# Designing a minibinder against a CDI immunity protein

The target is a CDI immunity protein domain-containing protein from Gammaproteobacteria.

Target sequence: MNERLFEDIDCKNDPLWIAKEFFNSINGPLFIRSITYLVNGIGYGDEYFSCDFPDELDEDEEYFDGVKFRYHDDELVMSKNNFREYIVKACEKFKDLNPDRVREIDKILSDL

Starting binder: RKRRFIPIFQKEGPFERVLYNAAKIYREAYEEGEEEALRRAREYLEREGREAGLSERERQDLWEAILQNRERFLSDEFWEALQ

Modelled complex:
Amino acid sequence: MNERLFEDIDCKNDPLWIAKEFFNSINGPLFIRSITYLVNGIGYGDEYFSCDFPDELDEDEEYFDGVKFRYHDDELVMSKNNFREYIVKACEKFKDLNPDRVREIDKILSDL
Amino acid sequence: RKRRFIPIFQKEGPFERVLYNAAKIYREAYEEGEEEALRRAREYLEREGREAGLSERERQDLWEAILQNRERFLSDEFWEALQ
Repeated sequence: MNERLFEDIDCKNDPLWIAKEFFNSINGPLFIRSITYLVNGIGYGDEYFSCDFPDELDEDEEYFDGVKFRYHDDELVMSKNNFREYIVKACEKFKDLNPDRVREIDKILSDL
Repeated sequence: RKRRFIPIFQKEGPFERVLYNAAKIYREAYEEGEEEALRRAREYLEREGREAGLSERERQDLWEAILQNRERFLSDEFWEALQ
């Protein structure tokens, strides 16, 4: 079944639950491609989740300072430092679950 | 509600174009049976992925993504979210 990068998420009491679920949603064969987009500041999303950056805002969009995660109508704006921390946490767990991908992940992390 | 993203299933580069088109082939061929839909999608992926210069690892990642997302490709919601 699905491998989880972040476990035991309490969506009622964890203010970061949207970000954790976003990373769980990209856990799979496209994780490395998705992370590569994100570390380059390129927004990524699907029909349920998104992760967006302020450099991609159009003139008519509301500004945010940080990284914005969305799930349906719910949003979380995370600091850039916290975002970097959670990228690393997701990647470290992904390496534990996918030891044959460690070199690819380490290359991405070395460019952070 | 405007979504700002470059979804990996949109046709933004060779990897993404092959993924998008293989998923579309799966959806369109599904009425002829899932085994036939998978066969056509895999044939396309290998042919066009090689022609586009995708590595063996990249083609393997693409195929695993097709297999894991089959139910999503059958939904109108998924394709409408891509535009």

Nothing here is measured: all structures and effects on binding are computational predictions.

## The N-terminal loop and its neighbouring helices

Step 1 makes four swaps in the binder's N-terminal loop: R to L at position 1, R to V at 4, I to L at 8 and F to I at 9. R1 pairs with target D73, R4 with target D58 and E61, and I8 rests against target L30, R33, Y37 and Y44; F9 has no lasting partner. Predicted binding is essentially unchanged, so the starting design remains the reference. The binder repositions, with V4 against target D46 and L8 keeping the old contacts except Y44. The lost salt bridges seem dispensable here.

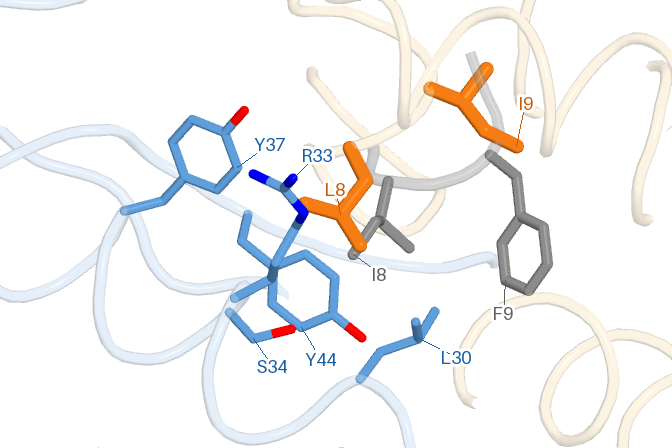
The swaps I to L at 8 and F to I at 9, with old side chains in gray, new ones in orange, and target L30, R33, S34, Y37 and Y44 in blue. Dashes in these pictures mark polar contacts in a single prediction; the discussion ignores those that don't recur across predictions.

Step 2 tries F to K at position 5 and I to Y at 6, where F5 lies on target G45 and I6 grazes target G43 and Y44. The variant is about as good a predicted binder and is not kept. K5 finds no partner, Y6 only brushes G45, and binder R4 loses target D58. An aromatic ring at 5 appears optional in this arrangement.

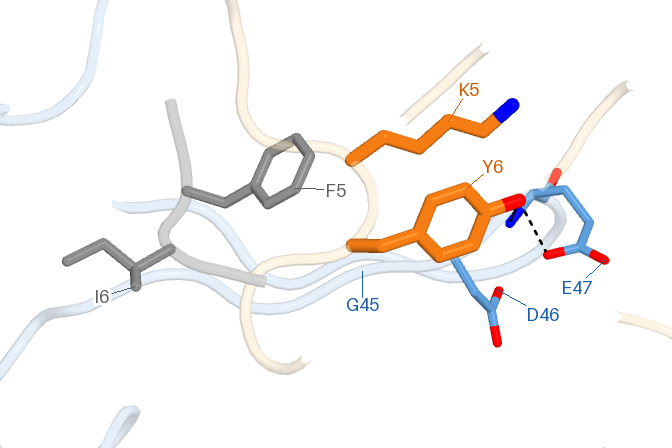
F to K at 5 and I to Y at 6 beside target G45, D46 and E47, with the old binder superposed on the new pose.

Step 3 combines K to H at position 2, F to L at 9, L to V at 19 and A to V at 65. K2 grazes target E61 and F9 is free. L19, in helix 1, just reaches target L30, while A65, in helix 3, sits against it. Predicted binding is sharply reduced, and no reliable complex emerges. Valine may crowd the space alanine occupies, though any of the swaps could contribute.

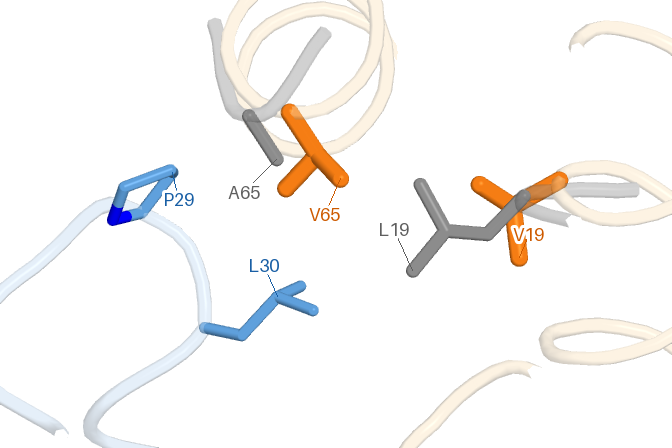
A to V at 65 and L to V at 19, near target P29 and L30.

In step 4, F to N at position 5 accompanies D to Y at 61. F5 covers target G45, and D61, in helix 3, forms a salt bridge with target R101. This is a much poorer predicted binder, with no dependable placement. Since position 5 has already tolerated lysine, the lost charge pair is the likelier cause.

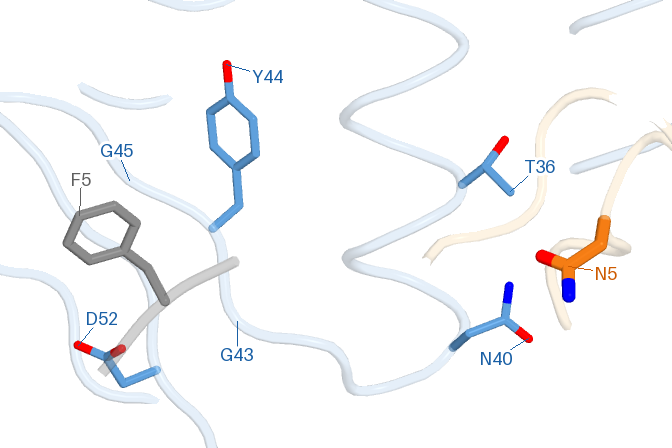
F to N at 5 among target T36, N40, G43, Y44, G45 and D52, with the variant superposed on the earlier pose.

Step 5 brings R to L at position 3, I to M at 6, A to I at 65 and F to L at 78. R3 is unpartnered, I6 skims target G43 and Y44, A65 meets target L30, and F78, in helix 4, skims target E47. Predicted binding falls steeply, and the docking is uncertain. Bulk at 65 is again a suspect, though not tested alone.

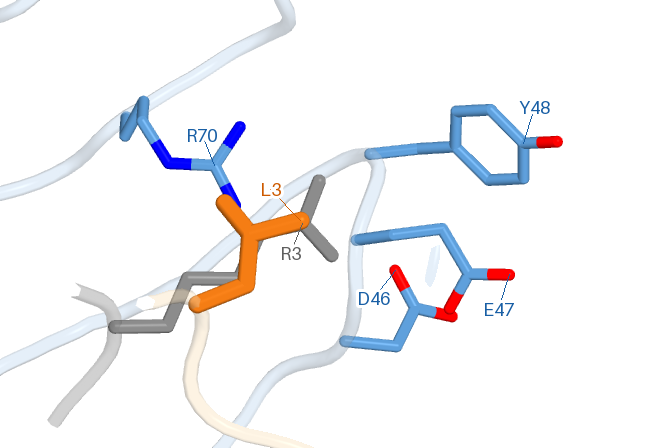
R to L at 3, with target D46, E47, Y48 and R70.

Step 6 is a single swap, P to N at position 7, where the proline lightly touches target G45. Predicted binding is improved, and this becomes the reference. N7 brushes target G45, D46 and E47, while binder R4 loses its salt bridge to target D58. Such faint contacts explain little; removing proline, which restricts the backbone and lacks an amide hydrogen, may let the loop settle better.

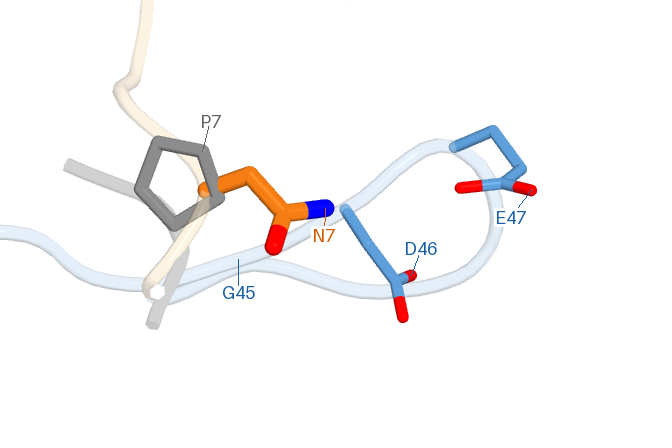
P to N at 7, alongside target G45, D46 and E47.

## Charged contacts around the hydrophobic patch

Step 7 makes K to P at position 2, F to P at 5, L to M at 19 and D to E at 61. In the reference, K2 pairs with target D58, F5 lies across target G45, D46 and S50, L19 grazes target L30, and D61 pairs with target R101. Predicted binding holds about level, and the reference stays. The prolines make only glancing contacts, but M19 settles against L30 and binder I6 gains a backbone hydrogen bond to target G45. Binder E61 preserves the bridge to R101, despite approaching the like charge of target E104, which suggests either acid can serve.

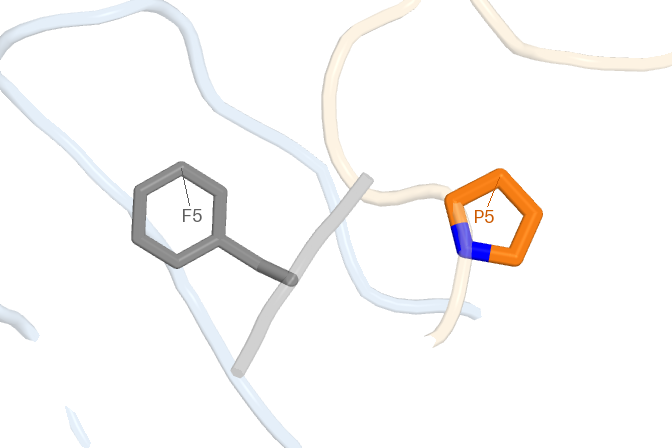
F to P at 5, with the old binder superposed on the new pose and no target residue near enough to draw.

Step 8 pairs L to I at position 19 with R to Y at 72. L19 is at the edge of target L30, and R72, in helix 3, bridges to target E47. The result is neither a better nor a poorer predicted binder, and is set aside. Neither new residue holds a contact; binder I8 loses target Y44 and F15 loses L30, while binder R57 gains a salt bridge to target E104. The R72 bridge looks expendable.

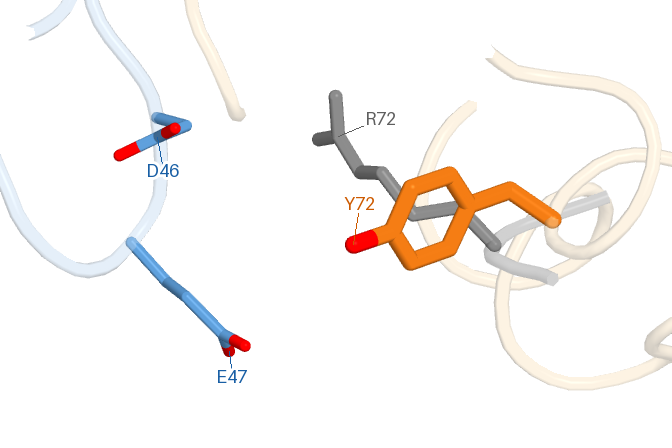
R to Y at 72, next to target D46 and E47.

Step 9 repeats R to Y at position 72 and adds R to K at 4, I to R at 6 and K to P at 11. R72 pairs with target E47, R4 is now free, and I6 grazes target Y44 and G45. K11 lies along target Y37 and Y44 and hydrogen-bonds to the backbone of target G43. Predicted binding is greatly reduced. R6 gains a backbone hydrogen bond to G45 and a salt bridge to target E56, but P11 makes no steady contact. Tyrosine at 72 was tolerated before, so the loop swaps are probably responsible, perhaps through proline's constraint on the backbone.

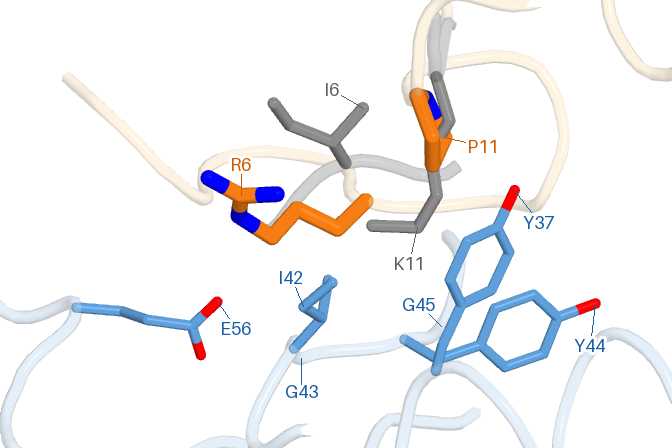
I to R at 6 and K to P at 11, with target Y37, I42, G43, Y44, G45 and E56.

Step 10 changes helix 3, with R to Q at position 57 and N to F at 69. R57 pairs with target D100 but also lies against the positively charged target R101; N69 has no steady contact. The variant is a better predicted binder and takes over as the reference. Q57 still rests on R101, without the repulsion, and F69 just reaches target L30. As the binder shifts, its I6 meets target D46, and N7 gains contact with target Y44 and a backbone hydrogen bond to target G45. Either swap could be behind the gain.

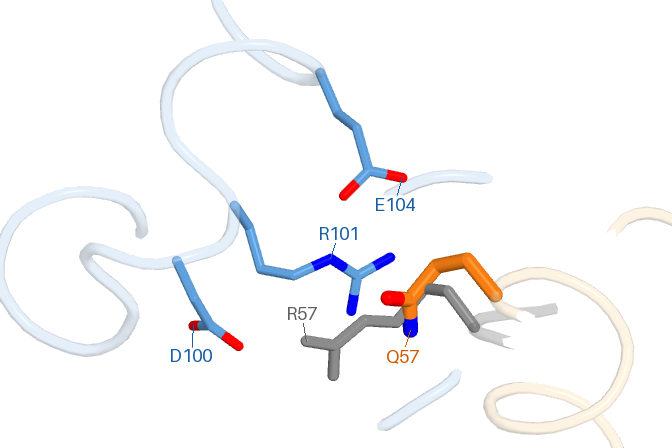
R to Q at 57, facing target D100, R101 and E104.

## The surface around target Y37 and R33

Step 11 tests K to L at position 11 alone. The lysine lies on target Y37 and hydrogen-bonds to the target G43 backbone. Predicted binding is reduced. L11 keeps Y37 but cannot make that bond, although binder N7 picks one up with G43. A branched hydrophobic side chain may suit this partly polar spot poorly.

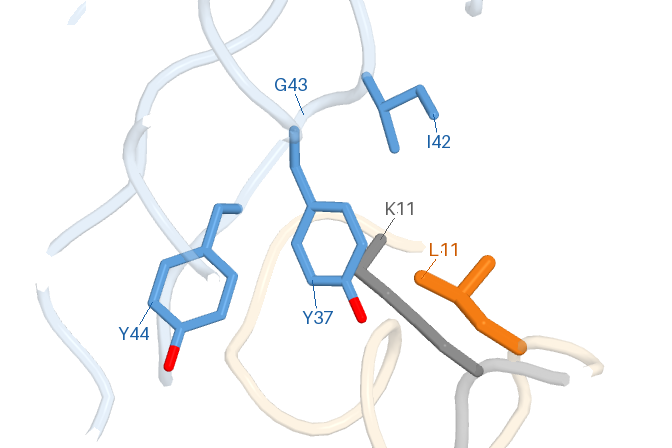
K to L at 11, near target Y37, I42, G43 and Y44.

Step 12 makes R to Y at position 1, F to Y at 5, E to Q at 16 and D to S at 61. R1 contacts target D58 and E61, and F5 target E47. E16, in helix 1, pairs with target R33 and hydrogen-bonds to target Y37, while D61 pairs with target R101. A far poorer predicted binder results, without a trustworthy position on the target. Neutralizing the acids that face those arginines is a plausible cause.

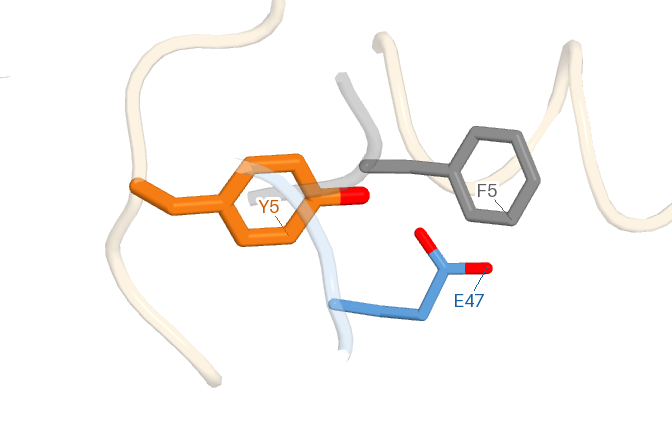
F to Y at 5 beside target E47, with the variant superposed on the earlier pose.

Step 13 combines R to W at position 3, E to V at 16, E to D at 64 and A to G at 65. R3 grazes target E47 and R70, E16 holds target R33 and Y37, E64 lies on target P29, and A65 on target L30. Predicted binding drops a long way. In the shifted complex, W3 lies on target D46 and E47 and D64 keeps P29, but V16 retains only Y37 and G65 hardly reaches L30. Binder I6 and N7 lose contacts too. The missing salt bridge and glycine's weak helix propensity could both matter.

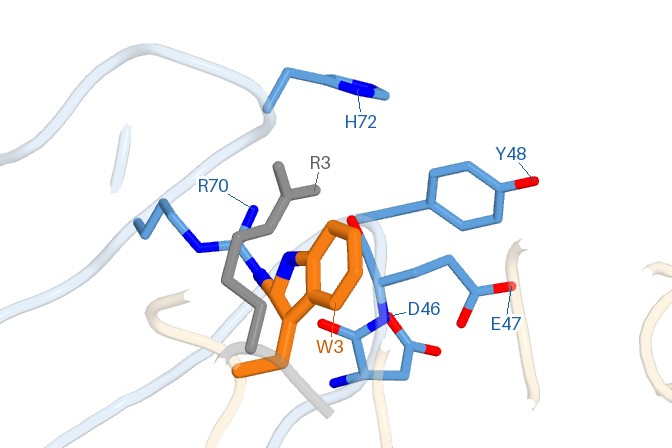
R to W at 3, with target D46, E47, Y48, R70 and H72.

## Helix 3 and the target's arginines

Step 14 makes R to Q at position 3, which skims target E47 and R70, and D to N at 61, the partner of target R101. Predicted binding is much reduced, leaving no well-defined complex. Asparagine has nearly aspartate's shape without its charge, which points to the salt bridge. However, every variant altering R3 has also fared badly, so that swap cannot be excluded.

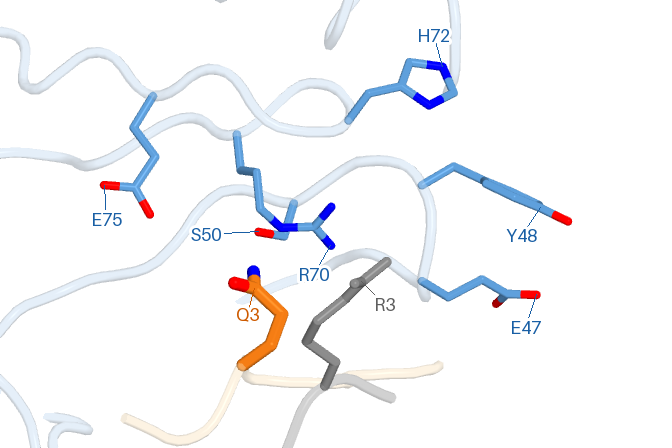
R to Q at 3, among target E47, Y48, S50, R70, H72 and E75.

Step 15 takes D to N at position 61 together with E to L at 58, residues that pair with target R101 and R33 respectively. This is a far poorer predicted binder, and its placement is unresolved. With R3 intact this time, the case for helix 3's acids grows, though their contributions are not separated.

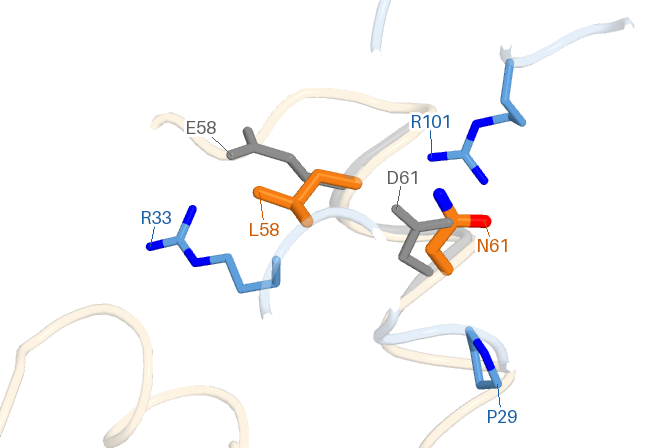
E to L at 58 and D to N at 61, with target P29, R33 and R101 and the variant superposed on the earlier pose.

## Helix 1 and the loop leading into it

Step 16 isolates L to V at position 19, which has no steady target contact in the reference. Predicted binding is reduced. V19 makes none either, yet binder E16 loses its bridge to target R33 and I6 loses target D46. The effect seems indirect: methionine and isoleucine were tolerated in combinations, so valine may be too small to support the surrounding packing.

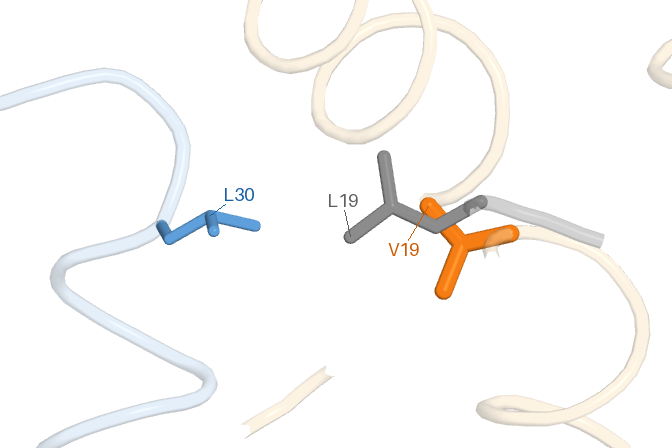
L to V at 19, near target L30.

Step 17 makes I to V at position 6 and K to A at 11. I6 lies against target D46, while K11 touches target Y37 and bonds to the target G43 backbone. Predicted binding is improved, giving a new reference. The binder repositions: V6 nestles against target Y37 and I42 and makes backbone hydrogen bonds with G43 and G45, while A11 only brushes Y37. Binder R4 gains a salt bridge to target E61, and N7 gives up its hold on target Y44 and G45. Unlike leucine, alanine may clear room for this strand-like pairing, though neither swap is tested separately.

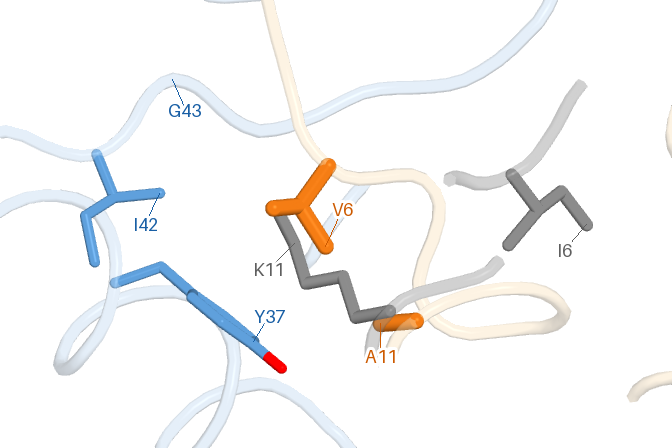
I to V at 6 and K to A at 11 by target Y37, I42 and G43, with the old binder superposed on the new pose.

Step 18 makes V to A at position 18 in helix 1, R to A at 39 and E to K at 51 in helix 2, and F to L at 73 in helix 3. None of these residues steadily touches the target. The variant is a better predicted binder, and all four swaps are carried forward. The replacements stay out of contact too, but binder L19 and F69 now press against target L30, and Q68 hydrogen-bonds to the target N27 backbone. Binder F5 loses target D46, and A65 loses target P29. The helices may have repacked, with no single swap identifiable as the cause.

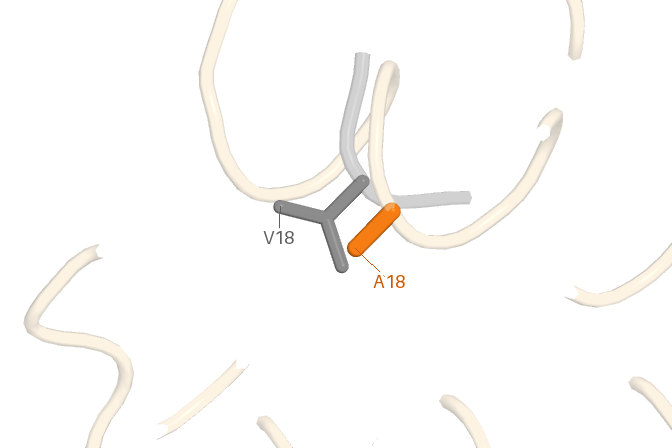
V to A at 18, with no target residue close enough to draw.

Step 19 tries R to Y at position 4 and A to L at 65. R4 lies against target E56 and pairs with target E61, and A65 sits against target L30. Predicted binding is severely reduced, and no convincing complex forms. The lost salt bridge may count, but position 4 earlier tolerated valine, whereas every variant replacing A65 has done badly.

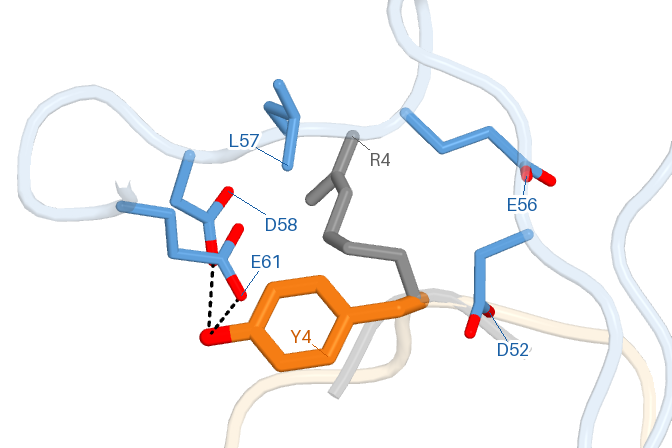
R to Y at 4, with target D52, E56, L57, D58 and E61.

## What this target wants from a binder

The best design is that of step 18, which also carries the swaps of steps 6, 10 and 17. It is a far better predicted binder than the starting design, with a confidently modelled interface.

Final binder: RKRRFVNIFQAEGPFERALYNAAKIYREAYEEGEEEALARAREYLEREGRKAGLSEQERQDLWEAILQFRERLLSDEFWEALQ

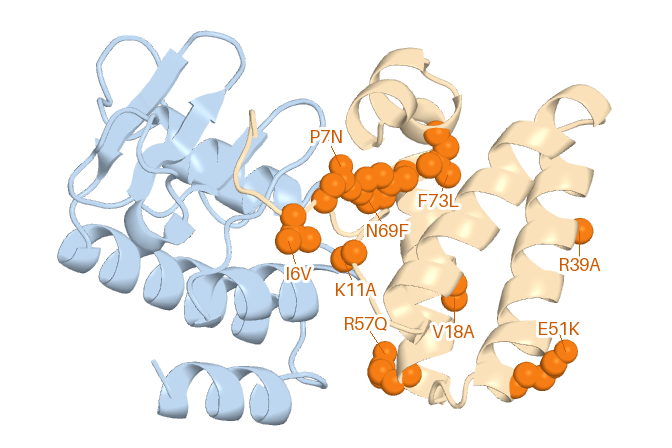
The final complex, with the target in pale blue, the binder in pale orange and side chains that differ from the start as orange spheres.

The predictions favor a hydrophobic cluster around target L30, supplied by binder I8, F15, L19, A65 and F69. Alanine looks the best fit at 65, since larger residues and glycine appear only in much poorer predicted binders, albeit always alongside other swaps. Valine at 19 is disfavored on its own.

Around that cluster, they favor acids facing the target's arginines: binder E16 and E58 for R33, and aspartate or glutamate at 61 for R101. Neutral replacements there are best avoided. Glutamine at 57, introduced together with F69, keeps a like charge away from R101.

In the N-terminal loop, they favor backbone pairing with target G43 and G45, with valine at 6 against target Y37 and I42, asparagine over proline at 7, and alanine at 11 in the company of V6. Leucine at 11 is disfavored, and proline there is suspect. The outer salt bridges from binder R1, R4 and R72 seem more negotiable, as each was lost at some stage with little change in predicted binding.